Researcher: The target is the bifunctional F420 biosynthesis protein FbiB from Methanosarcinaceae.

Target sequence: MPSDLSSLPPSSPPPSAPSSSPPSSPSSPLMIFGLKSALIRPNDNIFDILCSSLSAAGLFFEDNDILVIAESALATSENRLVALNSISPGDEARRYAELTGLDAREVELILRESDVVYGSVRGVLLTLRDGILCPNAGIDNSNAPDGHVILYPENPSKSAQQIVTSVFKKFGKKVGVIVADSRTQPLRLGCTGVAIGAAGFDAVVDKRGEKDLFGKPLYITRIAVADILASAAEAVMGECGECIPFALIRHSFAAINPEAIGVATISADECMYLGCLKKE

Starting binder sequence: MSKDQREIAELMEQLDSIFGSGSSKKIYRLAAAILRLLAKRVTQKSSAYASSGTKEAQDEYLEISDIRRAARALRRDGALTKEDARAVLEELAQ

Modelled complex:
């Protein structure tokens, strides 16, 4: 018999296909799979649940895959649940509660979990946490038992890195991981997905110095790869009630970098929105 | 000297008075000021790491991020000491 190549599983996709391929060799399509899971409970191992969800979908980890994990799923697995009856609000929390209409006990937790509070409107304290603008420090009572709230994950990028490492250790595959949440854009109606943690790939790609269509250098362009992919994953993960806390993105443009960790942020002074509103 | 460097120097000069007063409100305000300055430094290090991609820039970013998280926990618990405040302000002054 000739060699038994028909019995080997096909590799996908071919490694190192050069980007300089002839125009008749189209790039692989970007693929995004929503991965259903069992109900995630406090202190569950999020990596084991991810692996079970992938297996149930008939999929395997491949090199260059990007995994997206919902913020709420990670927070639940970390047991970030707090009973409001255990909280005694201070004077600052009561003051912000009057301004926002929020429960003063919830505001106390928001203050504790925030690095900076920029201000408030009805229903929202605008906070900074780990360099990320977060309404209410990411604290939410959706999908929490009555009288409880769920805090943000403790260190989303470190959790992402742990998953990157676990996939490599168990399966020998180099992947990227995003922890995603929903966020509004200034003056826009509606939410998109954004990355609040990332590891295993270059979360931002610097295009400065590259030439435009007319040969002029780009001076300011950086590509928010992690945010682009988090937003794309929201299309299959959806919002409430669907139990799709994970997405697998295959054939993305992300550059795997096993040492990479974190999301890139800028200061309020450099922010086009906050910087323009800066007081003298 | 930048506005931030001036603020750091002023806070450092006030440490004995703030902690000598025993005022929990003054200590909380100090912790909030330190956290605001740390948050700016974390962002500066995050941007530097995103631009360079070097291990050295990554280590600086992760270290200052850990310091910021620790300071947030100390403020939450009302546990910021004068020695902790001085150490963080000295780090920020560099």
């Amino acid at each position: 018999m000739p060699s038994d190549l028909s019995s080997l599983p096909p590799s996908s996709p071919p490694p190192s296909a050069p980007s300089s391929s002839p125009p008749s060799s189209p790039s692989s399509p970007l693929m995004i799979f929503g991965l259903k899971s069992a109900l995630i409970r406090p202190n569950d191992n999020i990596f084991d649940i991810l692996c079970s969800s992938l297996s149930a979908a008939g999929l395997f980890f491949e090199d260059n895959d990007i995994l997206v994990i919902a913020e709420s799923a990670l927070a639940t697995s970390e047991n970030r649940l707090v009973a409001l009856n255990s909280i005694s609000p201070g004077d600052e929390a009561r003051r912000y509660a009057e301004l926002t209409g929020l429960d003063a006990r919830e505001v106390e937790l928001i203050l504790r979990e925030s690095d900076v509070v920029y201000g408030s409107v009805r229903g929202v304290l605008l906070t900074l946490r780990d360099g990320i603008l977060c309404p209410n420090a990411g604290i939410d009572n959706s999908n929490a038992p009555d009288g409880h709230v769920i805090l943000y994950p403790e260190n989303p990028s470190k959790s992402a890195q742990q998953i990157v490492t676990s996939v490599f250790k168990k399966f020998g595959k180099k992947v990227g991981v995003i922890v995603a949440d929903s966020r509004t854009q200034p003056l826009r109606l509606g939410c998109t997905g954004v990355a609040i943690g990332a590891a295993g790939f270059d979360a931002v790609v610097d295009k400065r110095g590259e030439k435009d269509l007319f040969g002029k250098p780009l001076y300011i362009t950086r590509i928010a790869v992690a945010d682009i992919l988090a937003s794309a994953a929201e299309a299959v993960m959806g919002e409430c009630g669907e139990c799709i806390p994970f997405a697998l993105i295959r054939h993305s443009f992300a550059a795997i970098n096993p040492e990479a960790i974190g999301v890139a942020t800028i200061s309020a002074d450099e922010c086009m929105y906050l910087g323009c509103l800066k007081k003298e | 000297m930048s506005k931030d460097q001036r603020e750091i120097a002023e806070l450092m000069e006030q440490l004995d008075s703030i902690f000598g007063s025993g005022s929990s409100k003054k200590i909380y305000r100090l912790a909030a000021a330190i956290l605001r300055l740390l948050a700016k430094r974390v962002t500066q290090k995050s941007s530097a790491y995103a631009s360079s991609g070097t291990k050295e820039a990554q280590d600086e970013y992760l270290e200052i991020s850990d310091i910021r998280r620790a300071a947030r926990a100390l403020r939450r618990d009302g546990a910021l000491t004068k020695e902790d405040a001085r150490a963080v302000l000295e780090e920020l002054a560099q």

Modeller: All structures and binding outcomes here are predicted, not measured.

Researcher: What does Y28→R do in the binder's second helix?

Modeller: It is predicted to bind far worse. Y28 only grazes target L111, yet with arginine the binder has no reliable placement. So light a contact does not explain the loss, though the ring may support the binder's own fold.

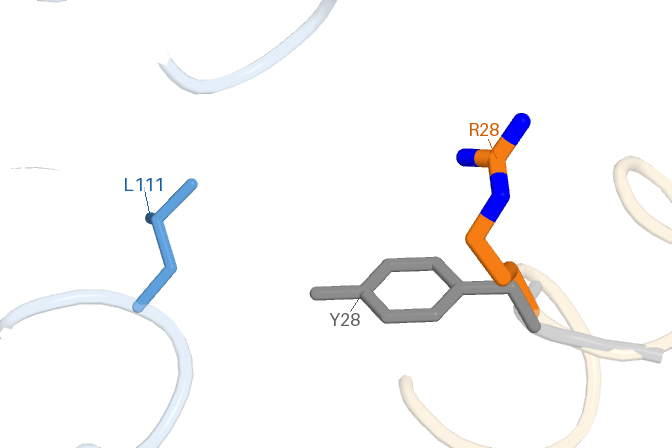
Y28→R laid onto the parent pose near target L111, with the old side chain gray, the new one orange and the target residue blue. Only one of the repeated predictions is pictured each time, with dashes for its possible hydrogen bonds; the discussion ignores those that don't recur across predictions.

Researcher: And S46→L, further along that helix?

Modeller: That design comes out far behind in the prediction. S46 hydrogen-bonds to the backbone of target loop residues V263 and T265. Leucine has no hydroxyl and needs more room, which may be why no convincing complex forms in the model.

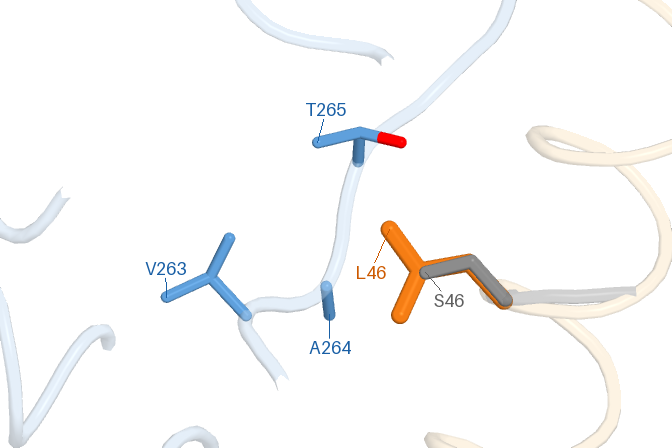
S46→L overlaid on the parent pose beside target V263, A264 and T265.

Researcher: How does L62→F fare in the third helix?

Modeller: Predicted binding is much worse. L62 rests against target I261, a pairing of aliphatic side chains. Phenylalanine is also hydrophobic, but leaves the docking uncertain, perhaps because its large, rigid ring fits poorly.

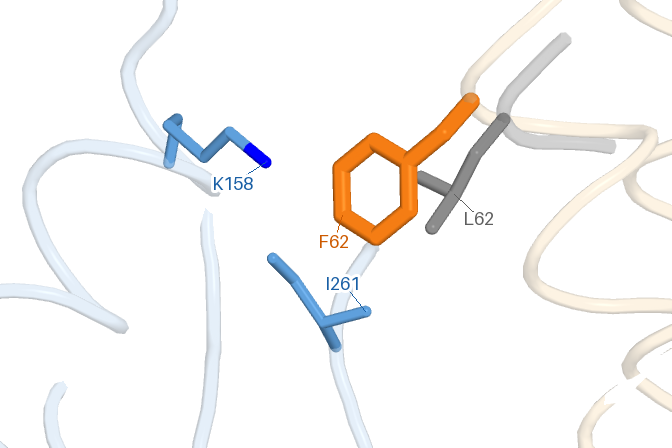
L62→F with target K158 and I261.

Researcher: What about A39→T in the second helix?

Modeller: It is predicted to bind worse. A39 lightly brushes target strand residues D115, V116 and L128. Threonine packs against V116, but binder R36 loses its own contact with that residue. The branched side chain may crowd a spot where alanine lets the helix lie close.

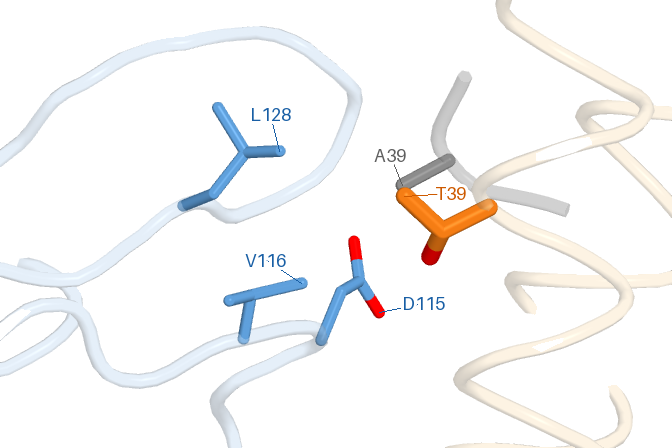
A39→T with target D115, V116 and L128.

Researcher: What happens with R72→D in the third helix?

Modeller: It falls far behind in the prediction. R72 forms salt bridges with target D115 and D130 and lies against E113 and R129, despite sharing the latter's charge. Aspartate gives no dependable pose, probably because it puts a negative charge opposite those acidic residues.

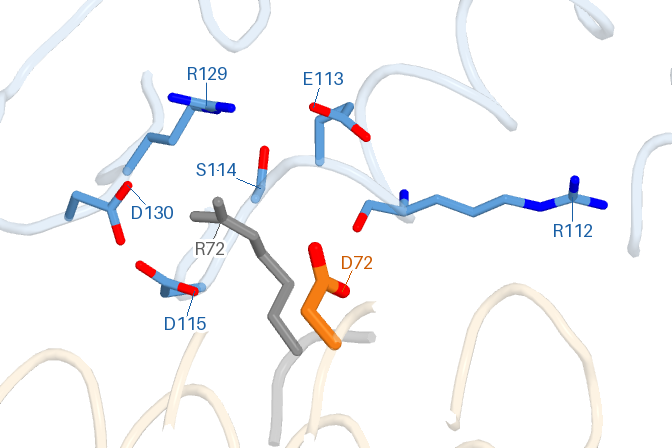
R72→D with target R112, E113, S114, D115, R129 and D130.

Researcher: And R76→D, a turn further on?

Modeller: This design is also predicted to bind much worse. R76 leans on target R112. An acid might seem a good partner for that arginine, but the binder no longer docks convincingly. Aspartate may be too short to keep the packing, or unwelcome near target E113.

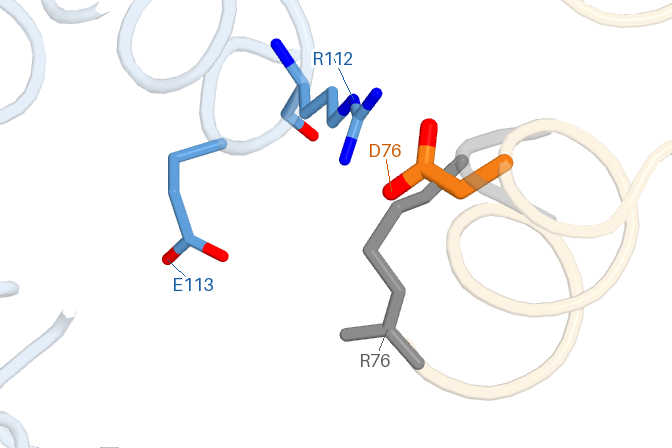
R76→D with target R112 and E113.

Researcher: Back in the second helix, what does S46→K give?

Modeller: The prediction puts it far behind, with no settled binding mode. Lysine can donate hydrogen bonds, but is probably too long to replace those that serine makes to the backbone of target V263 and T265. As with leucine, space seems limiting.

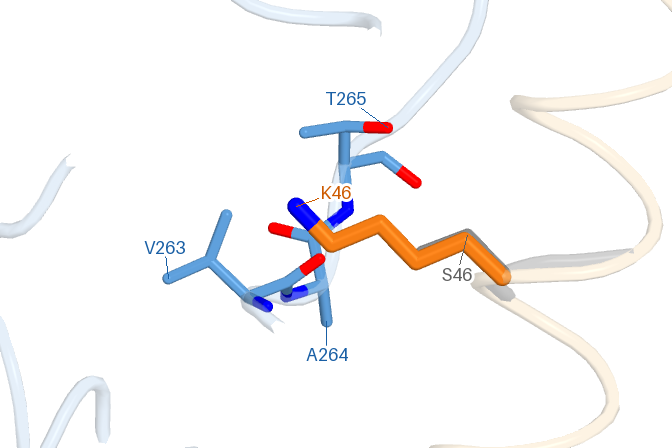
S46→K superimposed on the parent pose beside target V263, A264 and T265.

Researcher: How about Y49→K in the same helix?

Modeller: It is predicted to bind far worse, so the starting design remains the parent sequence. Y49 skims target loop residues E259, A260 and I261. Lysine leaves the binder's position unclear despite the nearby glutamate, suggesting that the ring's shape matters more than its light contacts imply.

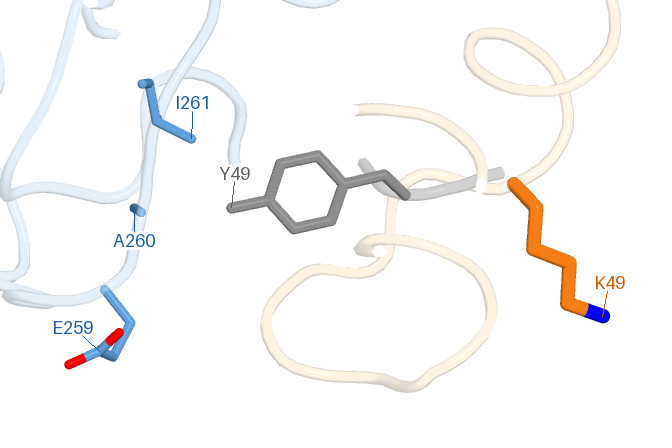
Y49→K laid onto the parent pose near target E259, A260 and I261.

Researcher: What comes of T43→G, also in the second helix?

Modeller: It comes out ahead in the prediction and becomes the parent sequence. T43 packs against target I266 and S267, while glycine only brushes these and T265. Elsewhere, binder S46 gains a hydrogen bond to the side chain of target T265, and binder S51 bonds to target R208 and R222, although binder S47 loses a bond to the T265 backbone. Removing the side chain may let the helix settle against the loop, outweighing glycine's usual cost to helix stability.

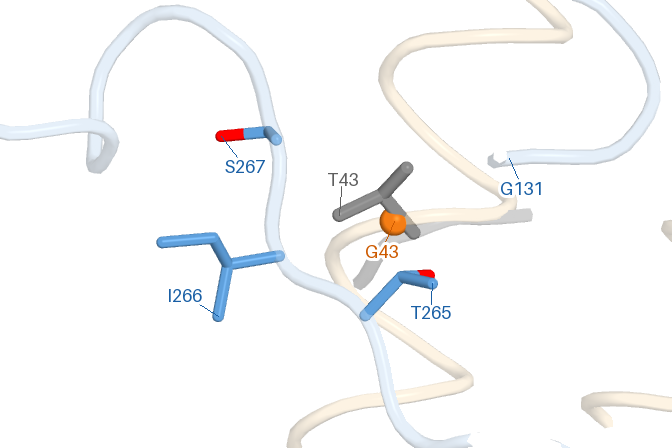
T43→G with target G131, T265, I266 and S267.

Researcher: With G43 in place, how does S46→L do?

Modeller: It is predicted to bind much worse than the new parent sequence. S46 now nestles against target T265 and hydrogen-bonds to its backbone and side chain. Leucine again yields no trustworthy pose, so G43 apparently does not make this site tolerant of bulk.

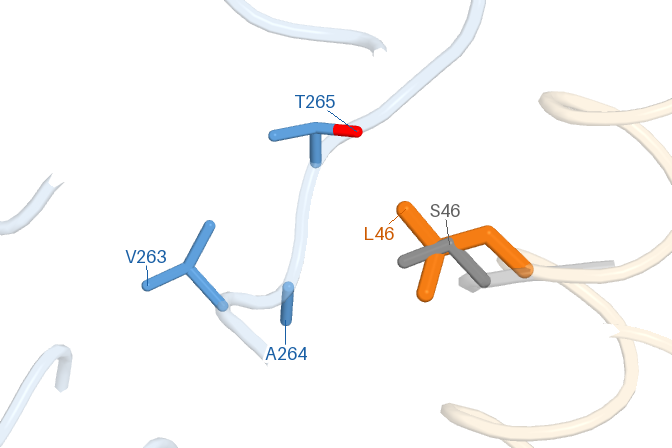
S46→L with target V263, A264 and T265.

Researcher: And L62→H in the third helix?

Modeller: That mutation comes out behind in the prediction. Histidine keeps leucine's contact with target I261 and adds a hydrogen bond to its backbone, while binder S47 gains one to target E270. These gains do not explain the result. Taken with phenylalanine, it suggests that an aliphatic side chain fits here better than a ring.

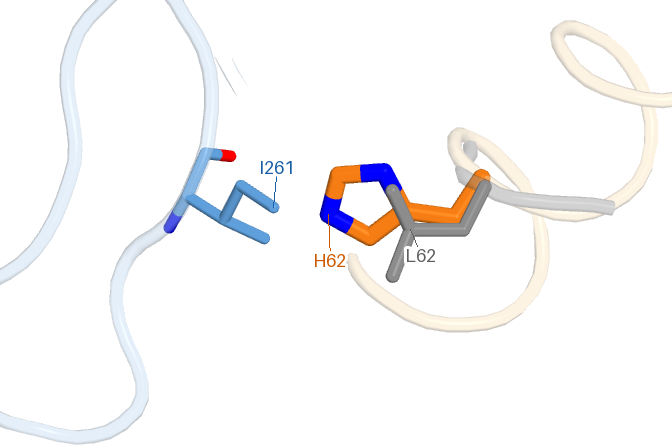
L62→H with target I261.

Researcher: What does Q58→R do, a turn earlier?

Modeller: It is predicted to bind better, and joins G43 in the parent sequence. Like glutamine, arginine hydrogen-bonds to the backbone of target E259 and rests on I261, but it also packs against E259. Its greater reach, and a positive charge near that glutamate, plausibly account for the gain.

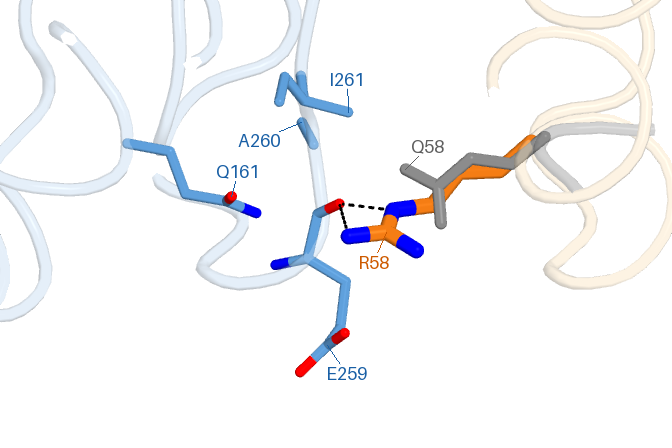
Q58→R with target Q161, E259, A260 and I261.

Researcher: How does S46→T in the second helix compare?

Modeller: Predicted binding is worse. Threonine still sits against target T265 but loses serine's hydrogen bonds to it, despite having a hydroxyl. The backbone bond between binder S47 and target T265 also disappears, as does the packing of binder R72 against target R129. Even an extra methyl group seems enough to disturb the fit.

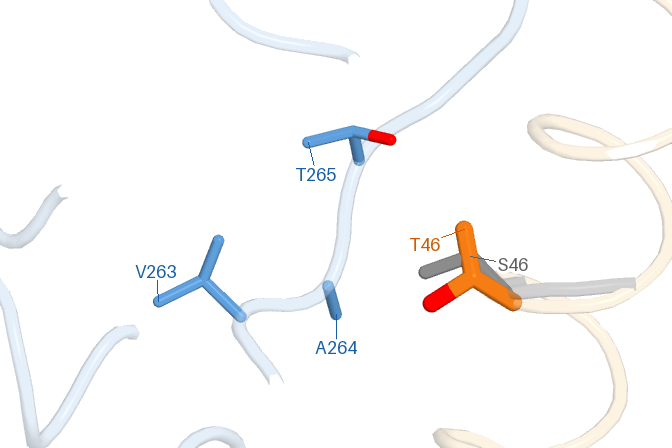
S46→T with target V263, A264 and T265.

Researcher: What about R68→I in the third helix?

Modeller: This design comes out ahead in the prediction, and I68 is carried forward with G43 and R58. R68 packs against target D115 and D130 and forms salt bridges with them. Isoleucine keeps only the packing against D115, while binder R69 gains packing against D130. With binder R69 and R72 already pairing with these acids, another arginine may be redundant, and a compact side chain may give its neighbours room.

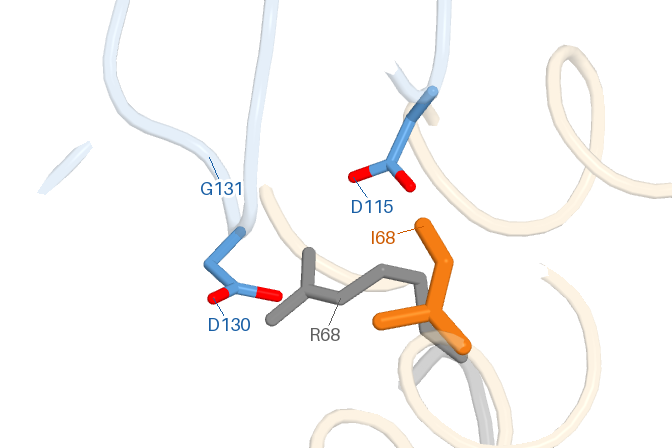
R68→I with target D115, D130 and G131.

Researcher: And E63→A in that helix?

Modeller: It comes out about level in the prediction, so the parent sequence keeps E63. Neither glutamate nor alanine makes a lasting contact with the target, which fits the lack of change.

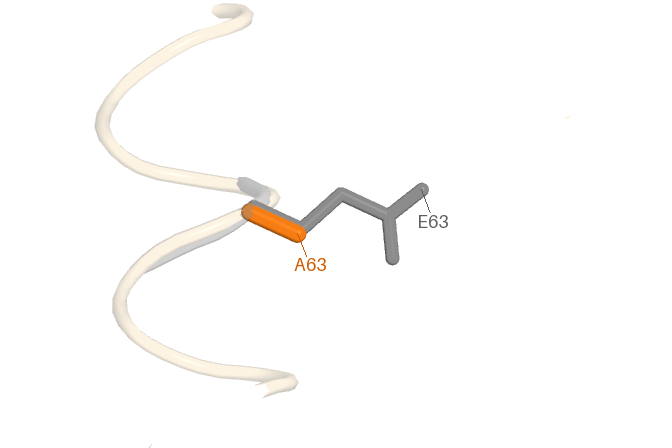
E63→A, with no target residue close enough to be drawn.

Researcher: Which design is best overall?

Modeller: The one carrying T43→G + Q58→R + R68→I. It is predicted to bind far better than the starting design, and its interface is modelled with confidence.

Its sequence is: MSKDQREIAELMEQLDSIFGSGSSKKIYRLAAAILRLLAKRVGQKSSAYASSGTKEARDEYLEISDIIRAARALRRDGALTKEDARAVLEELAQ

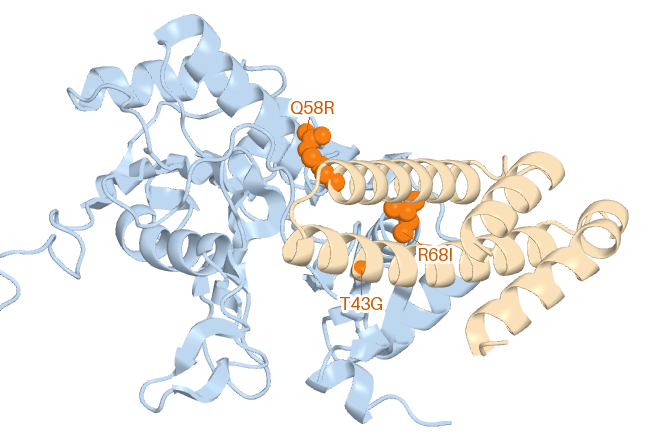
The whole complex, with the target pale blue, the binder pale orange and T43→G + Q58→R + R68→I marked by orange spheres.

Researcher: What does this target want from a binder?

Modeller: The predictions favor a close fit along the target loop from E259 to S267. On the binder, that means glycine at 43 and serine at 46, whose small hydroxyl side chain bonds to target V263 and T265. Binder Y49, R58 and L62 gather around target I261, offering a backbone hydrogen bond from the tyrosine and packing from the other two, with R58 also reaching E259. Binder S51 adds hydrogen bonds to target R208 and R222, and binder K40 pairs with target D269.

At the target's acidic D115 and D130, the predictions favor arginines at binder positions 69 and 72, with isoleucine beside them at 68. Binder R75 bonds to the backbone of target L111 and S114, and binder R76 lies against target R112.

They disfavor extra bulk at binder positions 39 and 46, rings at 62, aspartate at 72 or 76, and basic replacements for Y28 or Y49. Fit appears to matter more than any added polar contact, since a design can gain hydrogen bonds and fall behind in the prediction, or give up salt bridges and come out ahead.